User: The target is ADP-ribosylation factor-like protein 6 from Parachela: MHLLEKLREMGNTLKPHQVAILGLDGAGKTCLLYRLKFNSYVNTIKTVGFNWEKVKASSGSAKGKTFCLFDVPGQEKLRALWKTYTRKCDGILYIIDSADSGRFEESKIELAKTARMTGNVPIVVICNKQDLPAAATHDEIMELFNLKKELGQNREWDVVPGCAVTGEGVEEILSHLYDMVLRRNIKQKASKR

The starting design is an 84-residue minibinder: DEEDDRIVEELKKSFDKAFKTQDPKKLEKAIKRYIKVAKEQGASDEEAFEIAFDAVFAMLNKYGGELSDEFMESLDKLINKYYQ

Structure prediction before any mutation:
Amino acid sequence: MHLLEKLREMGNTLKPHQVAILGLDGAGKTCLLYRLKFNSYVNTIKTVGFNWEKVKASSGSAKGKTFCLFDVPGQEKLRALWKTYTRKCDGILYIIDSADSGRFEESKIELAKTARMTGNVPIVVICNKQDLPAAATHDEIMELFNLKKELGQNREWDVVPGCAVTGEGVEEILSHLYDMVLRRNIKQKASKR
Amino acid sequence: DEEDDRIVEELKKSFDKAFKTQDPKKLEKAIKRYIKVAKEQGASDEEAFEIAFDAVFAMLNKYGGELSDEFMESLDKLINKYYQ
Repeated sequence: MHLLEKLREMGNTLKPHQVAILGLDGAGKTCLLYRLKFNSYVNTIKTVGFNWEKVKASSGSAKGKTFCLFDVPGQEKLRALWKTYTRKCDGILYIIDSADSGRFEESKIELAKTARMTGNVPIVVICNKQDLPAAATHDEIMELFNLKKELGQNREWDVVPGCAVTGEGVEEILSHLYDMVLRRNIKQKASKR
Repeated sequence: DEEDDRIVEELKKSFDKAFKTQDPKKLEKAIKRYIKVAKEQGASDEEAFEIAFDAVFAMLNKYGGELSDEFMESLDKLINKYYQ
């Protein structure tokens, strides 16, 4: 094995599933991270850097599994780093502020970039802030974002409504993503045969 | 082979020490050394940066829950420095 290949193997993990939480600034990524970590609301400030947490799933098909969750900065100047944070991730949670329709086009562009640069990594799109009266439905966002075209047929993906503040719709999201990751892993083993 | 394994073990030890001590200077030194070795082995600048930070993220997986906010901020600054 060449030295360069041995160096690349240093970046391989045999441990918890790595999950990137992406989305525009203000979409609720940090609130979601700590909702998943603590099963409660944590009042969070705007993230300048990233947050990293080890989260053990408490229910569903993922019960007992540990996830490494990365809350990645969403400000425009920092989105160039999304490629770095997602190179070795097993799954992506993409967060949309459903009540901020003025930024839907911006978010759509970034989601499309994310899909193109991450190959077939599973993506769950979370239509967040469904507690707000101005929130677009997940069906409206699916159509406005043209998600069937942008996410395609060669990747596991889904769109779910949610509210990180209340926990509504997000309780089982790690189990949902975990099942998608497992299906992807099975397909990858089969294609190498 | 044995020389390659020695180089890899030294790099692993330098990353481990940086994370165990939570020392940003040791972390940057480990990253720079990793990138230098990768480029000597034919990696492009872009590839060397990418695989160095793959190794950093593997260490986050290993050491994660015990890292201070101060060290995490320093890591974020290092990522920004090398990416831009």

What is the site like?

Advisor: The target offers a greasy N-terminal helix (L3, L4, L7, M10), a second hydrophobic patch (F50, W52, L81, Y85) and basic residues (K6, R8, K83, R87, K88). All structures and binding changes here are computed, not measured.

User: The best design so far serves as each round's template. Rate D4N with A43G as positive, negative or null for affinity.

Advisor: Negative, by prediction. Binder D4 and A43 rest against target L3 and L4, respectively. The variant has no reliable placement, so contacts cannot say which substitution matters.

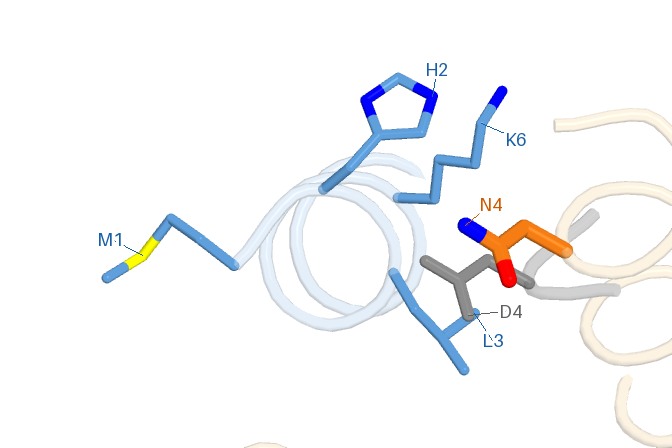
D4N near target M1, H2, L3 and K6, with the old side chain gray, the new one orange and target residues blue. Throughout, dashed lines are the polar contacts of just the one model drawn; the text goes by what most predictions agree on, which may be fewer bonds.

User: Do I7L, K12I and D54S make the binder stickier?

Advisor: No, it is predicted to be far less sticky. Binder I7 touches target L3, binder K12 touches target M10, and binder D54 forms a salt bridge with target R87. No dependable complex emerges. Removing an acid beside a basic patch may contribute.

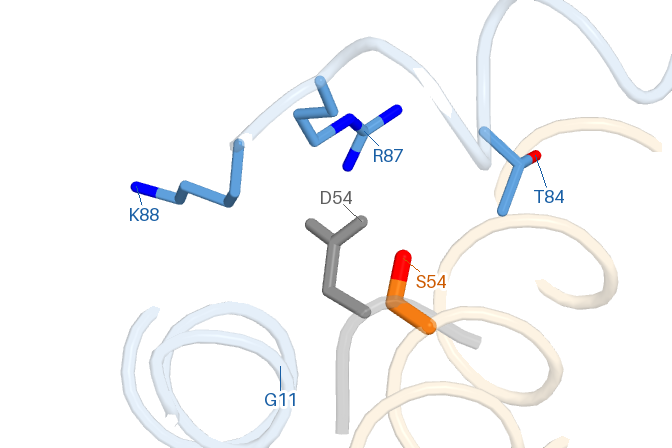
D54S near target G11, T84, R87 and K88.

User: Are Y34E and E47N tolerated without loss of affinity?

Advisor: No, predicted affinity falls. Binder Y34 lies against target L7 and M10 and hydrogen-bonds to L7's backbone, whereas glutamate hardly reaches either. Binder N47 loses E47's salt bridge to target R8. Both lost packing and lost charge pairing could matter.

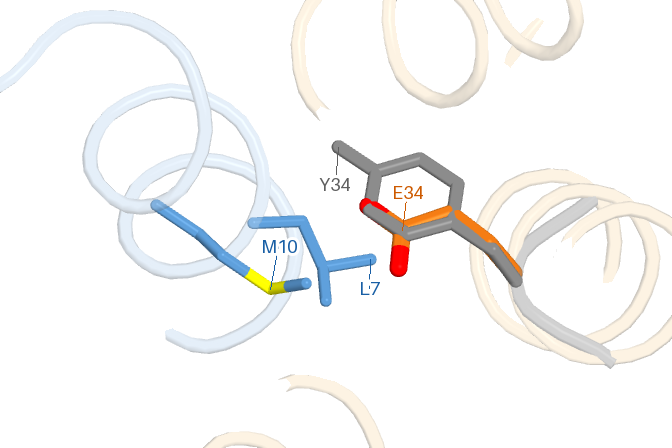
Y34E near target L7 and M10, with the old binder overlaid on the new pose.

User: How do E50D and M72Y rate as a modification?

Advisor: Beneficial for modelled binding, and both enter the template. The shorter acid trades salt bridges with target K83 and R87 for a salt bridge and backbone hydrogen bond with K88. Tyrosine keeps methionine's contact with target F50 and adds F70 and Y85, including a backbone hydrogen bond with Y85. A ring plausibly suits this aromatic patch, though neither substitution is tested alone.

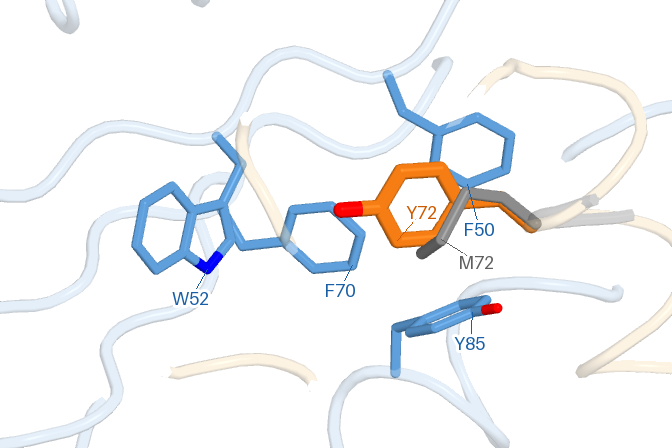
M72Y near target F50, W52, F70 and Y85, with the old binder overlaid on the new pose.

User: After K12I and Y72W, does the binder attach better?

Advisor: No, it is expected to attach far less well. Isoleucine still touches target M10, although binder L11 and Y34 no longer do. Tryptophan retains target F50 and Y85 but loses F70 and the hydrogen bond, suggesting that a larger ring need not fit better.

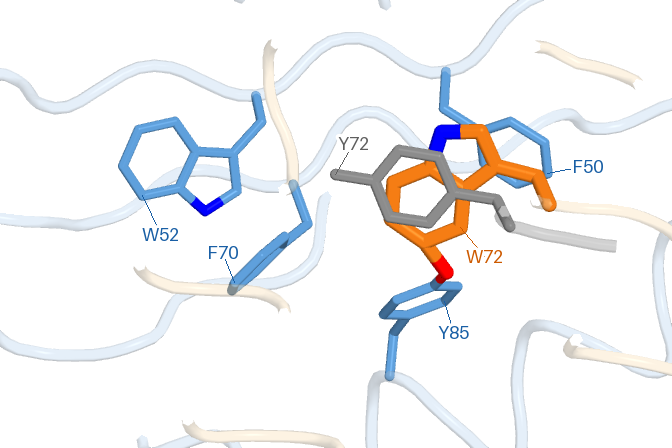
Y72W near target F50, W52, F70 and Y85.

User: Are Q41M, A43L and E73D positive, negative or null for affinity?

Advisor: Strongly negative, by prediction. Binder Q41 and A43 both meet target L4, while binder E73 only grazes target F50 and L81. The variant cannot be placed confidently, so crowding by the new leucine is only a guess.

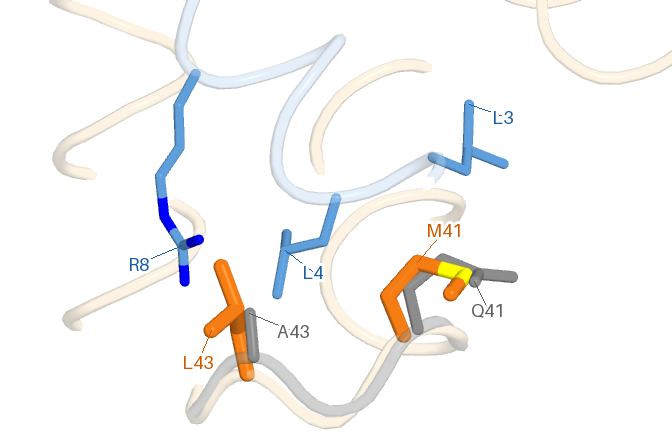
Q41M and A43L near target L3, L4 and R8, overlaid on the earlier pose.

User: Do Y34G and D50S make it stickier?

Advisor: No, far less sticky in the model, with no convincing pose. Glycine removes the ring covering target L7 and M10 and may loosen the binder's second helix. Serine removes the charge paired with target K88.

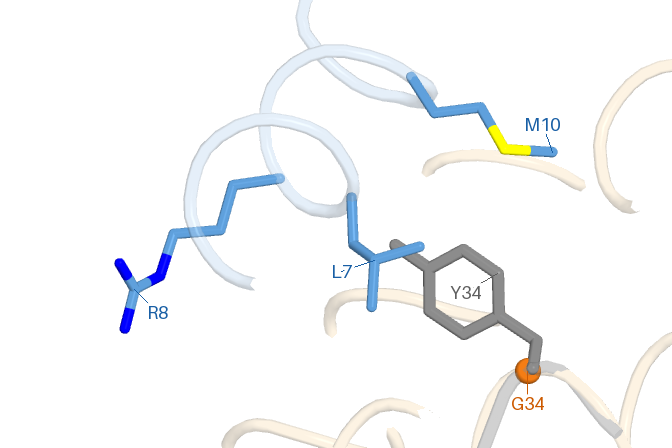
Y34G near target L7, R8 and M10, overlaid on the earlier pose.

User: Are G65I and D76V tolerated?

Advisor: No, predicted affinity drops sharply. Binder G65 sits in a loop skimming target W52, and binder D76 touches target L81 and hydrogen-bonds to T84. The new arrangement is uncertain, but beta-branched side chains might strain both the loop and the helix.

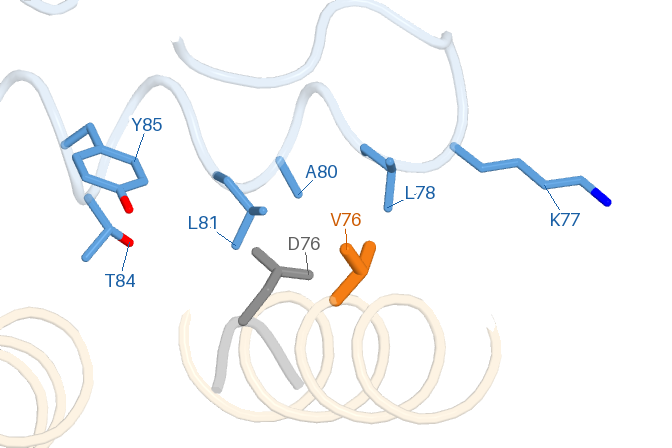
D76V near target L78, L81, T84 and Y85.

User: Rate A43F with L75F as a modification.

Advisor: Very harmful to computed binding. Binder A43 nestles against target L4, and binder L75 against target Y85. The rings may be too bulky, though there is no trustworthy pose to confirm it.

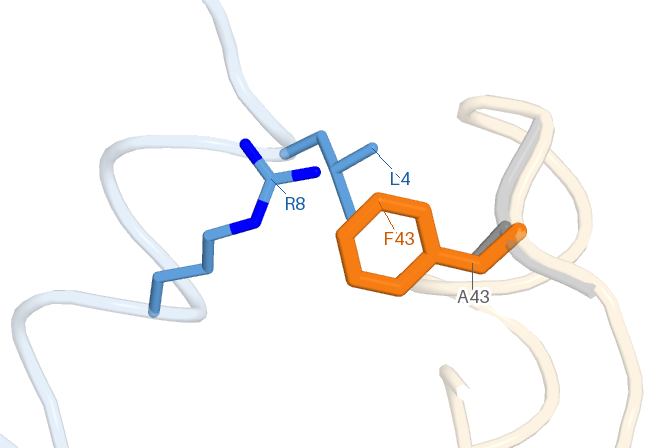
A43F near target L4 and R8, overlaid on the earlier pose.

User: Does it attach better with Y34G and I51T?

Advisor: No, predicted attachment is far weaker, and the placement is unresolved. The ring against target L7 and M10 disappears again, and binder I51, which leans on target R8, becomes smaller and more polar. Both substitutions remove hydrophobic surface that probably supports the target's helix.

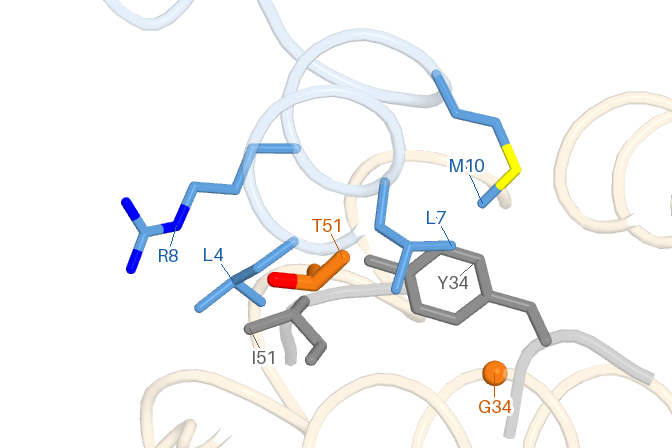
I51T and Y34G near target L4, L7, R8 and M10.

User: Is D4V with A55Q positive, negative or null?

Advisor: Strongly negative for expected affinity. Binder D4 contacts target L3, while binder A55 lies just beside target M10 and G11. Glutamine may not fit there, but without a credible complex the cause stays open.

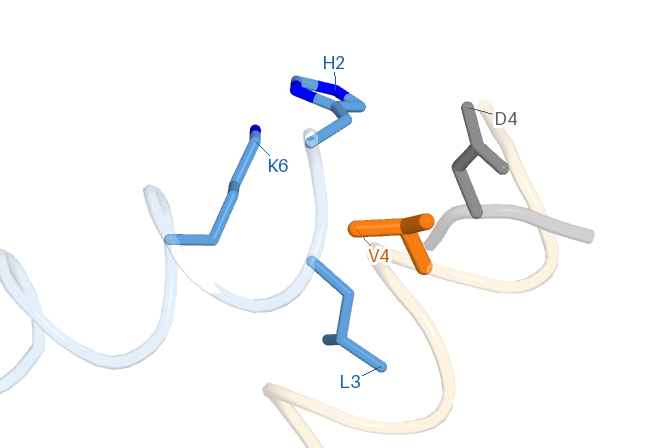
D4V near target H2, L3 and K6.

User: Do Q41D, D69L and D76A make it stickier?

Advisor: Yes, stickier by prediction, and all three join the template. Glutamine touches target L3 and L4, whereas aspartate keeps L3 and hydrogen-bonds to L4's backbone. Binder L69 gives up a hydrogen bond to target F50's backbone and only brushes L78. Binder A76 exchanges target L81 and T84 for L78.

Elsewhere, binder D50 switches from target K88 to R87, which also pairs with binder D54. Shedding two acids beside hydrophobic surface may help, but the credit cannot be divided.

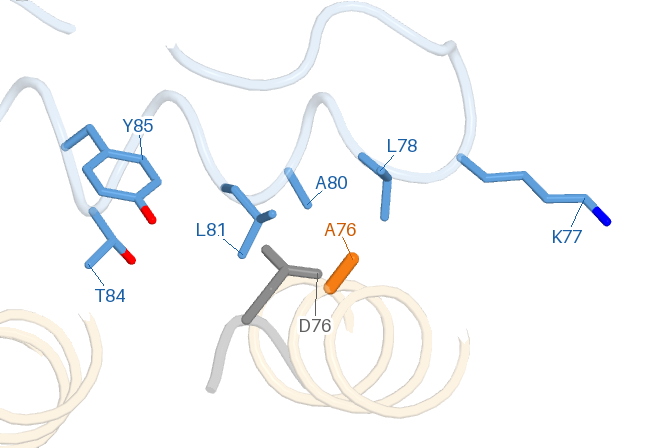
D76A near target L78, L81, T84 and Y85.

User: Are Y34F and Y83E tolerated without loss of affinity?

Advisor: No, modelled affinity declines. Phenylalanine keeps the packing against target L7 and M10 but loses the backbone hydrogen bond. Glutamate keeps tyrosine's contact with target K83 and adds a salt bridge. These contacts do not clearly explain the decline.

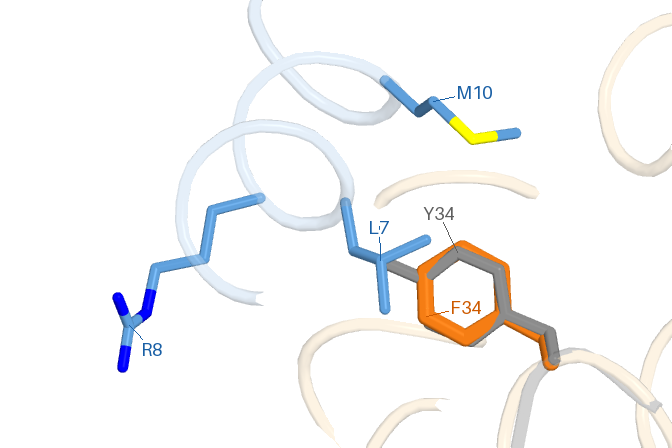
Y34F near target L7, R8 and M10.

User: How do D1S, K12M and D50S rate?

Advisor: Harmful to predicted binding. Binder position 1 remains marginal to target K6, and methionine preserves lysine's contact with target M10. Serine touches target R87 but cannot keep the salt bridge. Binder L11, F15 and Y34 also lose target M10, so either kind of loss could contribute.

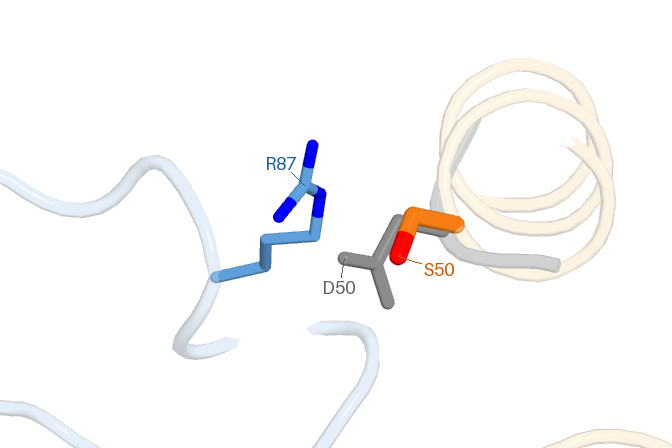
D50S beside target R87.

User: After D54Y, F57E and L69F, does it attach better?

Advisor: No, far less well in the model. Binder Y54 still meets target R87 and K88, without either salt bridge. Binder F57 spans target T13, F70, T84 and Y85, whereas glutamate keeps only Y85, adding a backbone hydrogen bond. Binder F69 gains packing with target V48, Q75, K77 and L78, apparently too little to compensate.

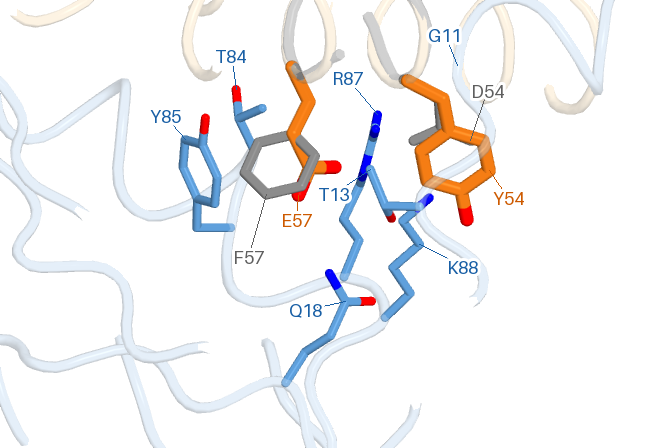
F57E and D54Y near target T13, T84, Y85, R87 and K88.

User: Rate Y34F with G64H as positive, negative or null.

Advisor: Positive for predicted affinity, so both are kept. Phenylalanine again holds target L7 and M10 without the hydrogen bond. Binder G64 scarcely reaches target F50, while histidine lies against target N51 and W52. Since Y34F also appears in a losing round, the histidine is the likelier source of the gain, though it is never tested alone.

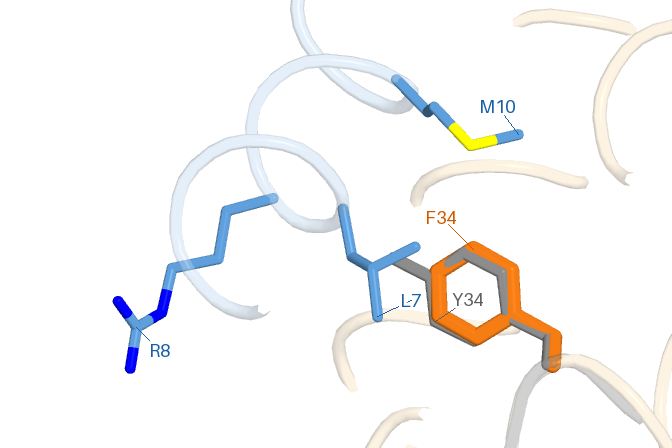
Y34F near target L7, R8 and M10.

User: Which design is best overall?

Advisor: The one carrying Y34F, Q41D, E50D, G64H, D69L, M72Y and D76A, which has a confident modelled interface and is predicted to bind far better than the start: DEEDDRIVEELKKSFDKAFKTQDPKKLEKAIKRFIKVAKEDGASDEEAFDIAFDAVFAMLNKYHGELSLEFYESLAKLINKYYQ

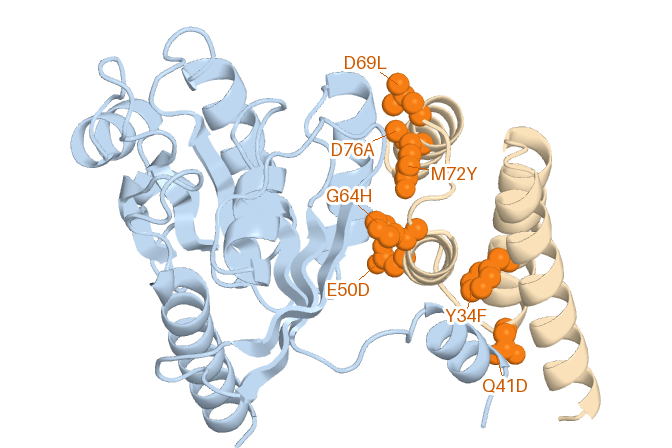
The final complex, with the target pale blue, the binder pale orange and side chains that differ from the start as orange spheres.

User: What does this target want from a binder?

Advisor: The predictions favor hydrophobic cover for its N-terminal helix, with an aromatic ring at binder position 34 against target L7 and M10, supported by binder I7, V8, L11 and I51. They favor acids at binder positions 47, 50 and 54, facing target R8 and R87. Across the second patch, they favor binder F57 against target F70 and Y85, binder H64 against target W52, and uncharged binder L69, Y72 and A76 around target L78 and L81.

Because substitutions come in groups, each preference is an inference. On the binder, the predictions argue against enlarging A43 or A55, removing the ring at 34 or 57, putting tryptophan at 72, and neutralizing the acids that face the target's arginines.